# Reading a nanobody interface on a FlgN family protein

An arginine projects from a helix of the target, a FlgN family protein from Spirochaeta thermophila, with a histidine one turn away and glutamates close by. It offers a binder both a charged tip and a long stem to pack against.

Target sequence: MVVLAHIMERTLEQMVRVVDEMLDLQESLRNALFEREWVEVEEKVTALLEKSQALQMLEEDRTRVYAELLAELELPPDTPLRTALRYIDPPEAQGIEDVAGRLRERLFRVRGLGEVIARYAEASYAAVYACLRDLFPDRFLGGYGKDGRRSQSESSLLIDTRL

Starting nanobody sequence: QVQLQESGGGLVQAGGSLRLSCAASGSISGIWYSGWYRQAPGKQRELLASITDYGSTSYADSVKDRFTISRDNAKNTVYLQINSLKPEDTAVYYCNSYILSTRGGIGNYWGQGTQVTVSS

Co-folded model of the target and the binder:
């Protein structure tokens, strides 16, 4: 049995678990933003950053394990995974291919949901900002154009929104 | 930091048995693979038995009828039961494991070895 094939599959499975946790945190973050629970928003962003760091460490491990696997198979270091799988016993190769596919699907979802969350946060913040401008027009604009910059006093009022 | 420690070696008469232990200590989230190796003087290190966290085992043909690998996840320990020992089994026995740490990251670890000596 090629031990590095097992370690490769297990590394990918651990990455899937971390990404699933990130998806759960993203849903919680989206809900916290909708409810304007700013302390919870900060907690979820912090947790997501920690998961992102864990995922990066696992990606570095995956790369190292894959390089060692290619060397053991006597394949070039730039060999694509699909090609390398042809040199691994079919049950092990299928296991790696399946989990790699699951990881790709989940990473796509993390990116998509992250973009949705970012757009929602920008819109919500912009709406709050616009509302404040309407209530305090002279203080807010100070005679400058609407280029997205806030006055110093308005910046202090809104800086506590950390997302 | 993760460490592996072998134990259970010693001097035994031909036909006897020993149980080798490989205890992992430190910041361990899981042991994904363990292998037992041996190296006699002047010879190459030889894989004897392996076990995965899925429970799959593998044995070298030279020992498959006499050696049994097992693991205890609660103790982070892998065992090698070595029966019907022959003088040819005299070697230093090494444990190797791939271990996921609690901080994340997978590492490949080796113990320092335990001597098994089989007298005629």
């Amino acid at each position: 049995m090629v031990v590095l094939a097992h370690i490769m599959e297990r590394t990918l499975e651990q990455m899937v678990r971390v990404v699933d946790e990130m998806l759960d945190l993203q849903e919680s973050l989206r809900n916290a933003l909708f409810e304007r629970e700013w302390v919870e928003v900060e907690e979820k962003v912090t947790a997501l950053l920690e998961k992102s760091q864990a995922l990066q460490m696992l990606e570095e491990d995956r790369t190292r394990v894959y390089a060692e696997l290619l060397a053991e198979l006597e394949l070039p270091p730039d060999t694509p995974l699909r090609t390398a799988l042809r040199y691994i016993d079919p049950p092990e190769a299928q296991g790696i291919e399946d989990v790699a596919g699951r990881l790709r699907e989940r990473l796509f979802r993390v990116r998509g949901l992250g973009e949705v969350i970012a757009r929602y946060a920008e819109a919500s913040y912009a709406a709050v900002y616009a509302c404040l401008r309407d209530l305090f027009p002279d203080r807010f604009l100070g005679g400058y154009g609407k280029d997205g910059r806030r006055s110093q006093s308005e910046s202090s009022l809104l800086i506590d929104t950390r997302l | 930091q993760v460490q592996l420690q072998e134990s259970g070696g010693g001097l035994v008469q031909a036909g006897g048995s020993l149980r080798l232990s490989c205890a992992a200590s430190g910041s361990i989230s899981g042991i994904w693979y363990s292998g037992w190796y041996r190296q006699a003087p002047g010879k190459q290190r030889e894989l004897l038995a392996s076990i995965t966290d899925y429970g799959s085992t593998s044995y070298a043909d030279s020992v498959k009828d006499r050696f049994t690998i097992s693991r205890d996840n609660a103790k982070n320990t892998v065992y090698l039961q070595i029966n019907s020992l022959k003088p040819e089994d005299t070697a230093v026995y090494y444990c190797n494991s791939y271990i996921l740490s609690t901080r994340g990251g997978i590492g490949n670890y080796w113990g320092q070895g335990t001597q098994v000596t089989v007298s005629s």

All complexes here are computer models, and every binding outcome is a prediction drawn from them. Numbering is sequential along each chain, with no antibody scheme applied.

That arginine, Arg10, and the histidine, His6, meet the nanobody's first two binding loops, CDR1 and CDR2. The third loop, CDR3, reaches from the same helix across to target Asp61 and Arg64. Each trial changes the current lead, initially the starting nanobody.

## First contacts across the loops

In trial 1, changing arginine 103 to serine leaves predicted affinity about the same. Either side chain only grazes target Met57, and although binder Leu100 loses contact with target Gln14, there is little apparent cost. The starting design stays.

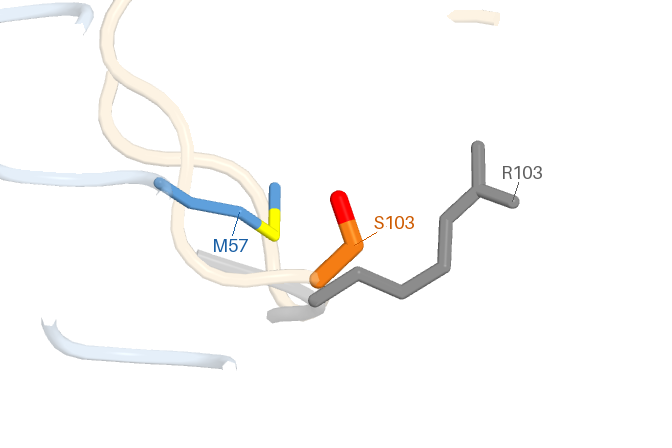
Arginine 103 to serine near target Met57, with the old side chain gray, the new one orange and target residues blue. Dashes in these pictures mark polar contacts in a single prediction; the text goes by what most predictions agree on, which may be fewer bonds.

Judged against the current lead, trial 2's tryptophan 32 to glutamate and glycine 105 to histidine greatly diminish predicted binding. The variant has no reliable placement on the target. Binder Trp32 normally lies against target Ile7, Arg10, Thr11 and Gln14, whereas Gly105 makes only glancing contact. Losing the large ring is a plausible cause, but the changes are not separated.

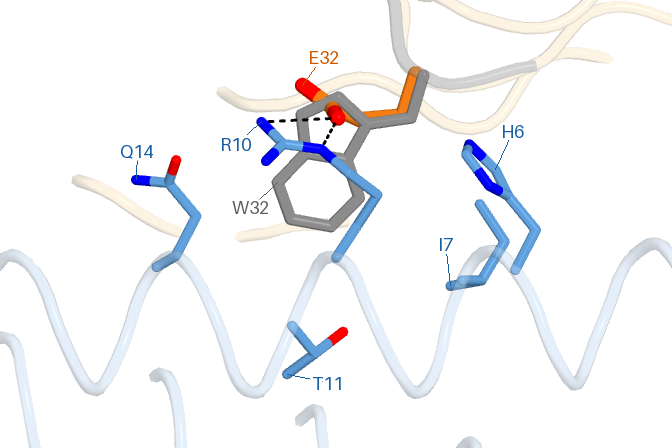
Tryptophan 32 to glutamate among target His6, Ile7, Arg10, Thr11 and Gln14.

Trial 3's variant, with tyrosine 54 to arginine, serine 56 to arginine and glycine 104 to tyrosine, is expected to bind more strongly. Binder Arg54 trades a hydrogen bond to target Glu13 for salt bridges to both Glu9 and Glu13, despite the like charge of Arg10 nearby. Binder Arg56 gains packing on target Met1, while the new tyrosine brushes target Met57 and Asp61. Charge pairing may help, though no single change can claim the gain. All three are carried forward.

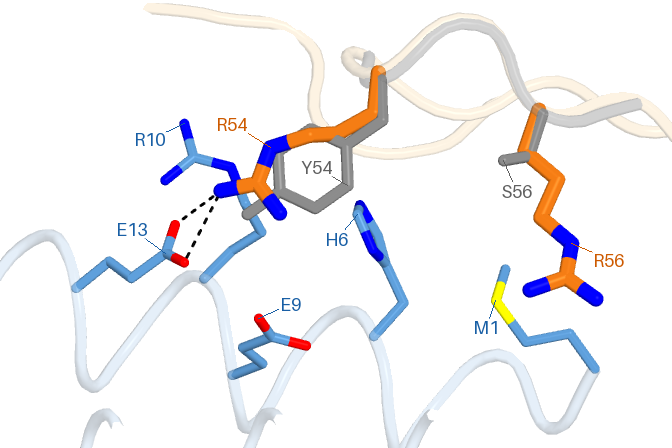
Tyrosine 54 and serine 56 to arginine, with target Met1, His6, Glu9, Arg10 and Glu13.

## Around target Asp61 and Arg10

Introduced in trial 4, isoleucine 106 to threonine lowers predicted affinity. Threonine keeps the backbone hydrogen bond to target Asp61 and adds another hydrogen bond there, but loses the packing on Asp61 and the backbone bond to Arg64. Binder Tyr98 also leaves target Val3. The new polar contact apparently cannot repay these losses.

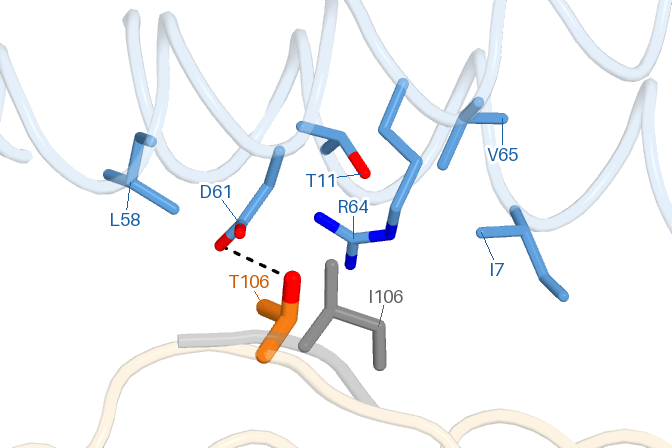
Isoleucine 106 to threonine, with target residues including Asp61 and Arg64.

Against the current lead, trial 5's tyrosine 33 to valine, aspartate 53 to threonine and arginine 56 to phenylalanine confer far weaker modelled binding. No dependable complex emerges. In the lead, binder Tyr33 and Arg56 rest on target Val3 and Met1 respectively, while binder Asp53 hydrogen bonds to target His6 and pairs with Arg10. Disturbing any of these could contribute.

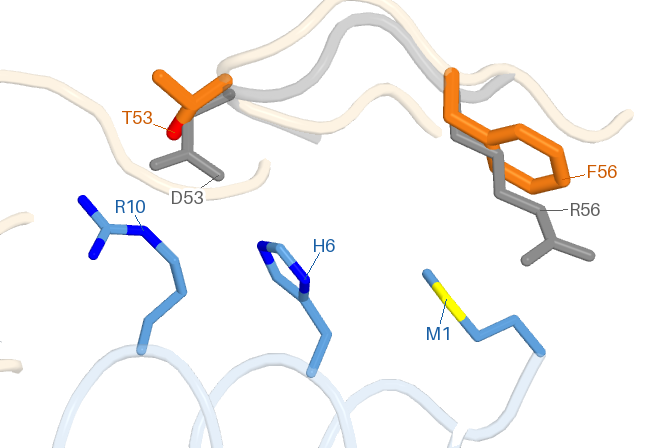
Arginine 56 to phenylalanine and aspartate 53 to threonine, overlaid on the earlier pose beside target Met1, His6 and Arg10.

In trial 6, the variant combining arginine 103 to serine with isoleucine 106 to valine is predicted to bind more tightly. Valine preserves the backbone bonds to target Asp61 and Arg64, and serine still just skims target Met57. The visible difference is at binder Tyr104, which now packs against target Ala54 and Leu58. Smaller neighbours may let the ring settle onto this nonpolar patch. Both changes join the current lead.

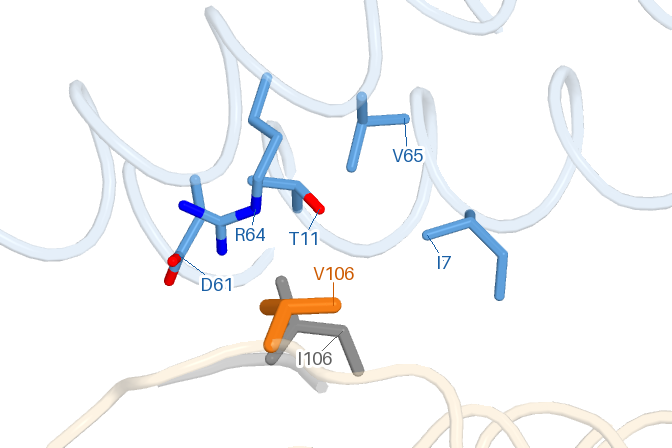
Isoleucine 106 to valine among target Ile7, Thr11, Asp61, Arg64 and Val65.

Trial 7 introduces aspartate 53 to isoleucine, and computed affinity falls sharply. The model finds no convincing binding arrangement. Isoleucine can supply neither the hydrogen bond to target His6 nor the salt bridge to Arg10, so this lone change suggests that the carboxylate helps anchor CDR2.

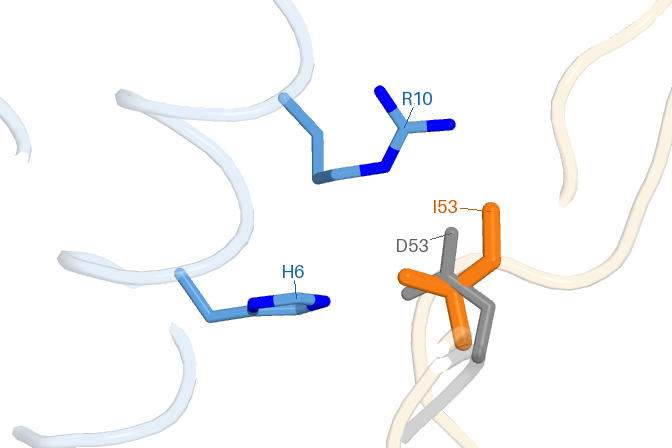
Aspartate 53 to isoleucine, overlaid on the earlier pose beside target His6 and Arg10.

## CDR1 and the tip of CDR3

Compared with the current lead, tryptophan 32 to aspartate in trial 8 gives much poorer predicted binding. The nanobody's position becomes uncertain. An acid might seem a natural partner for target Arg10, but this short side chain probably cannot replace a ring that covers the helix from Ile7 to Gln14.

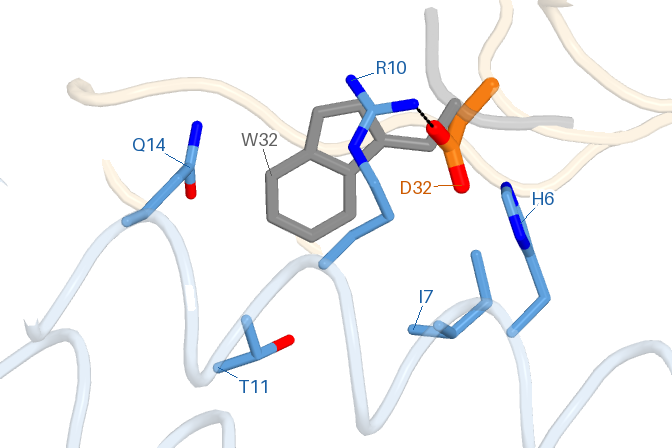
Tryptophan 32 to aspartate, with target His6, Ile7, Arg10, Thr11 and Gln14.

The serine 103 to glycine variant of trial 9 is expected to bind more weakly. Both residues scarcely reach target Met57, so the contacts do not explain the result. One possibility is that glycine makes the loop more flexible than serine or arginine does, raising the cost of ordering it.

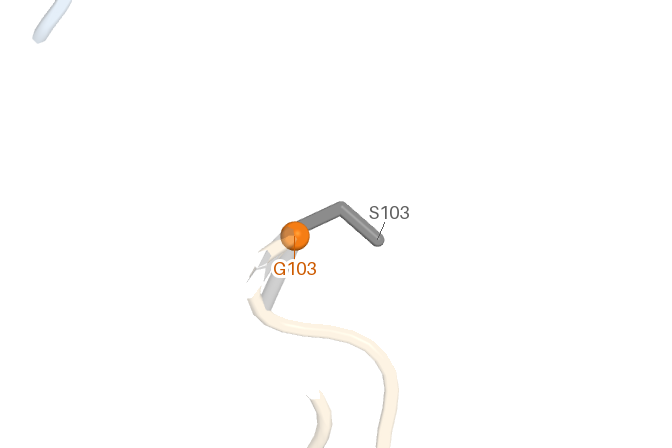
Serine 103 to glycine in the binder.

Placed in the binder in trial 10, tryptophan 32 to glutamine severely compromises predicted affinity. Glutamine retains the backbone hydrogen bond to target His6 and still leans on Arg10, but gives up Ile7, Thr11 and Gln14. Since the backbone bond survives, the tryptophan's value seems to lie in its broad packing surface.

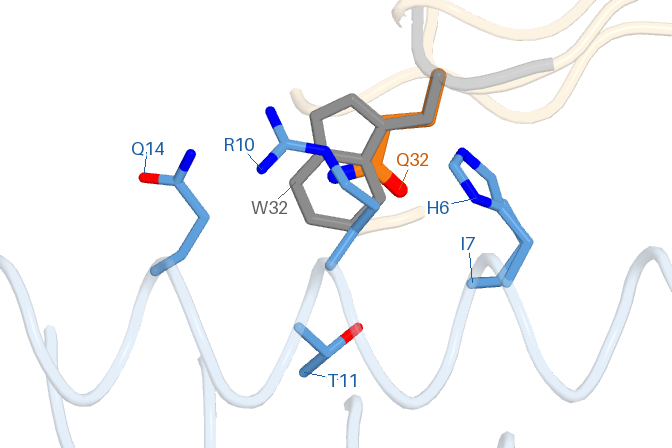
Tryptophan 32 to glutamine, facing target His6, Ile7, Arg10, Thr11 and Gln14.

Judged against the current lead, glycine 105 to arginine in trial 11 improves modelled binding. Glycine hardly meets target Asp61, whereas arginine forms a salt bridge with it and lies against target Met57. The long stem and charged tip appear well matched to these neighbouring nonpolar and acidic groups. The change is kept.

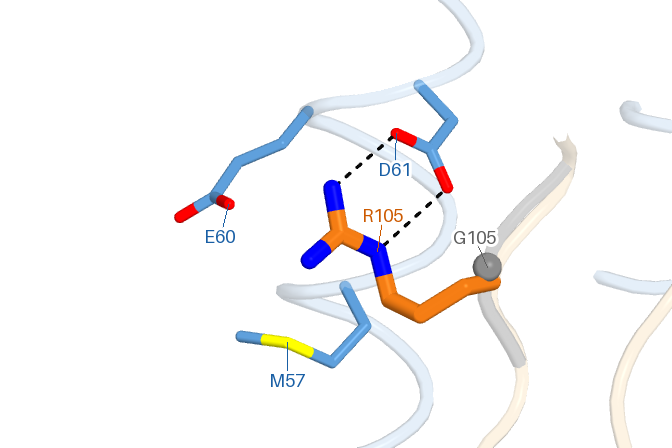
Glycine 105 to arginine beside target Met57, Glu60 and Asp61.

## Across the helical face

Trial 12's variant, aspartate 53 to tyrosine with glycine 107 to leucine, is predicted to bind far more weakly. It cannot be placed with confidence. Binder Gly107 has no lasting target contact to lose, while tyrosine removes the charge that pairs with target Arg10. This agrees with trial 7, although leucine could also disturb CDR3.

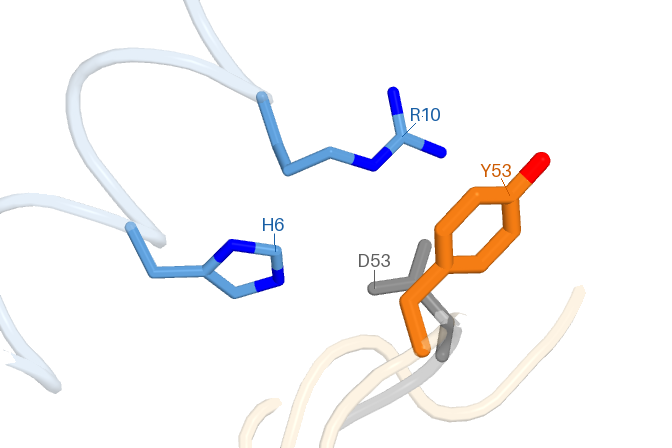
Aspartate 53 to tyrosine, overlaid on the earlier pose near target His6 and Arg10.

Introduced together in trial 13, tryptophan 32 to phenylalanine and tyrosine 104 to lysine greatly reduce computed affinity. No trustworthy pose results. In the current lead, binder Tyr104 sits against target Val18, Ala54 and Leu58 and hydrogen bonds to Lys51. Lysine would bring positive charge near Lys51, and phenylalanine offers less surface than tryptophan. Either or both may be responsible.

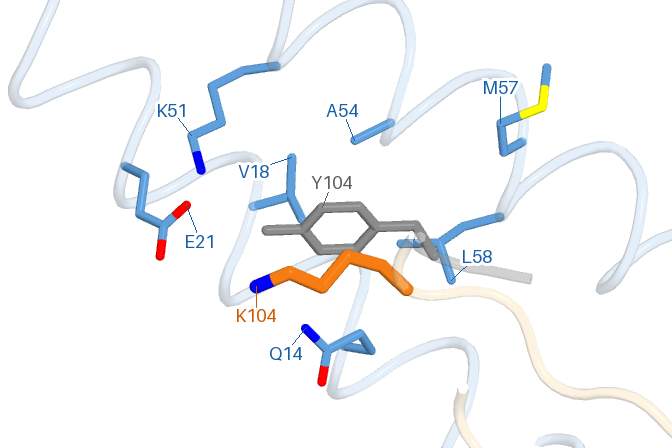
Tyrosine 104 to lysine, overlaid on the earlier pose with target residues including Val18, Lys51, Ala54 and Leu58.

Relative to the current lead, leucine 100 to histidine in trial 14 diminishes predicted binding. Both side chains rest against target Gln14, leaving no clear explanation in the contacts. The flatter, more polar histidine may simply fit less well.

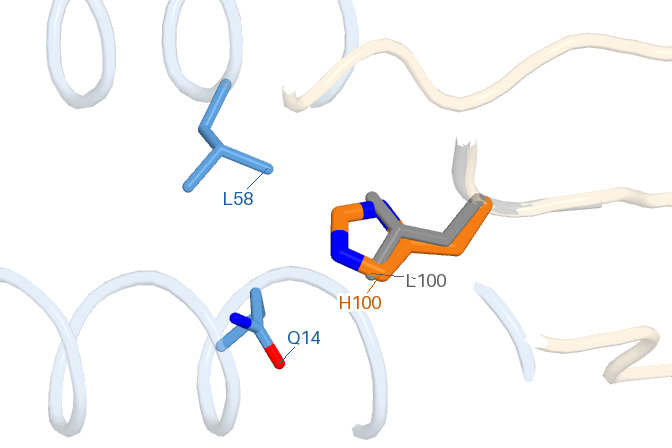
Leucine 100 to histidine near target Gln14 and Leu58.

In trial 15, the variant with tyrosine 104 to glycine and valine 106 to isoleucine is expected to show weaker binding. Both changes restore starting residues. Glycine gives up the packing on target Val18, Ala54 and Leu58 and the bond to Lys51. Isoleucine keeps its contacts with target Asp61 but here lacks the backbone bond to Arg64. Extra packing of binder Arg105 on target Asp61 seemingly does not compensate.

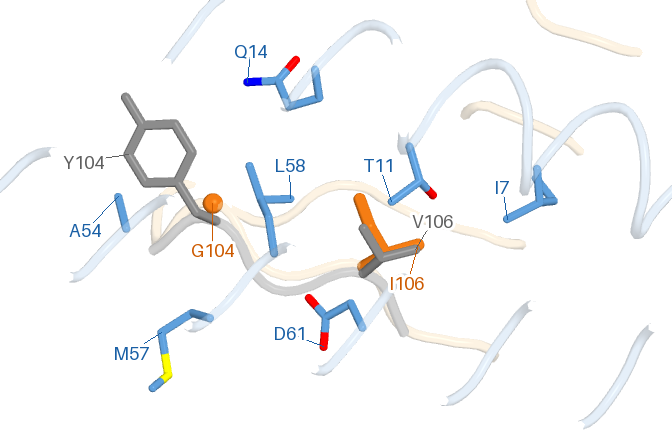
Valine 106 to isoleucine and tyrosine 104 to glycine, with target residues including Ala54, Leu58 and Asp61.

Trial 16 introduces arginine 54 to lysine, and predicted affinity is roughly conserved. Lysine keeps the salt bridge to target Glu13 and loses the contacts with Glu9 and His6, but it also avoids the close approach to Arg10. These effects may cancel. The current lead retains arginine.

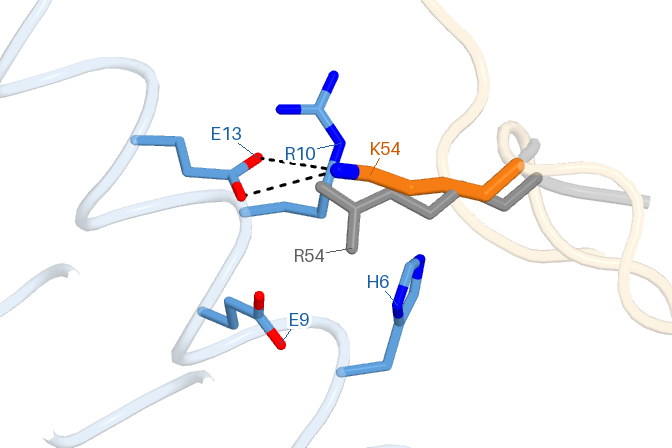
Arginine 54 to lysine among target His6, Glu9, Arg10 and Glu13.

Against the current lead, trial 17's tryptophan 32 to leucine, tyrosine 33 to valine and valine 106 to tryptophan confer much weaker modelled binding. Several contacts are new: binder Val33 reaches target His6 and Ile7, and binder Trp106 reaches target Ile7, Thr11 and Val65. However, position 106 loses its backbone bonds to target Asp61 and Arg64, binder Leu32 misses target Thr11 and Gln14, and binder Leu100 also leaves Gln14. Added contacts apparently need not make up for those displaced.

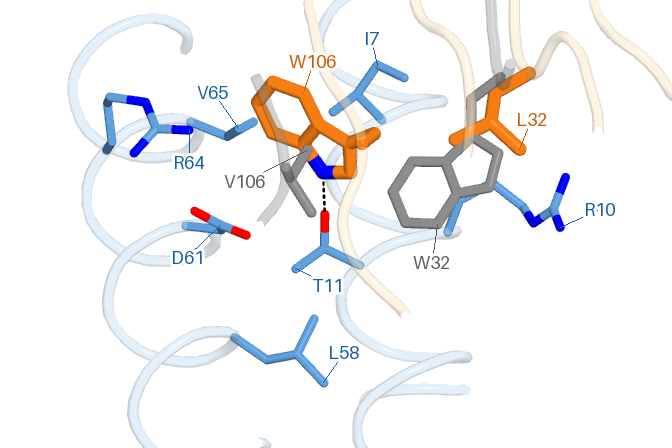
Valine 106 to tryptophan and tryptophan 32 to leucine, with target residues including Ile7, Thr11, Asp61 and Arg64.

## The whole interface

The best design is the lead from trial 11, predicted to bind far better than the start. It carries Arg54, Arg56, Ser103, Tyr104, Arg105 and Val106, and in its model binder Arg56 forms a salt bridge with target Glu92.

Final nanobody sequence: QVQLQESGGGLVQAGGSLRLSCAASGSISGIWYSGWYRQAPGKQRELLASITDRGRTSYADSVKDRFTISRDNAKNTVYLQINSLKPEDTAVYYCNSYILSTSYRVGNYWGQGTQVTVSS

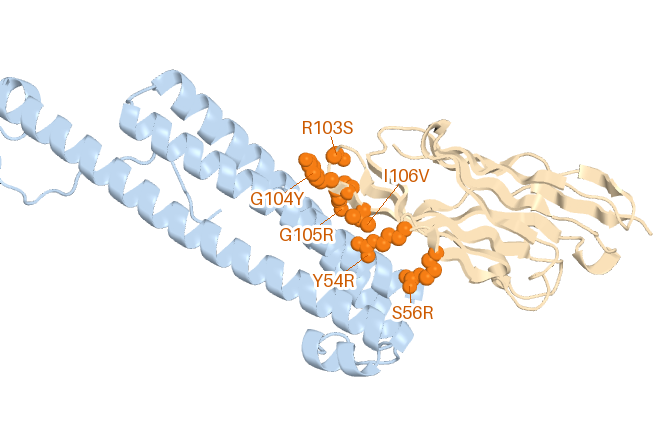
The final complex, with the target pale blue, the binder pale orange and side chains that differ from the start as orange spheres.

Around target His6 and Arg10, the predictions favor a broad tryptophan ring at binder position 32 and an aspartate at 53. They favor positive side chains facing the target's acids: arginine or lysine at 54 for Glu13, and arginine at 105 for Asp61. Elsewhere in CDR3 they prefer leucine at 100, tyrosine at 104 over the nonpolar patch, and a compact nonpolar residue at 106 that preserves both backbone bonds. Support for binder Arg56, Tyr104 and Val106 comes only from combined changes.

The predictions argue against smaller polar residues at 32, loss of the acid at 53, histidine at 100, glycine at 103 and threonine at 106.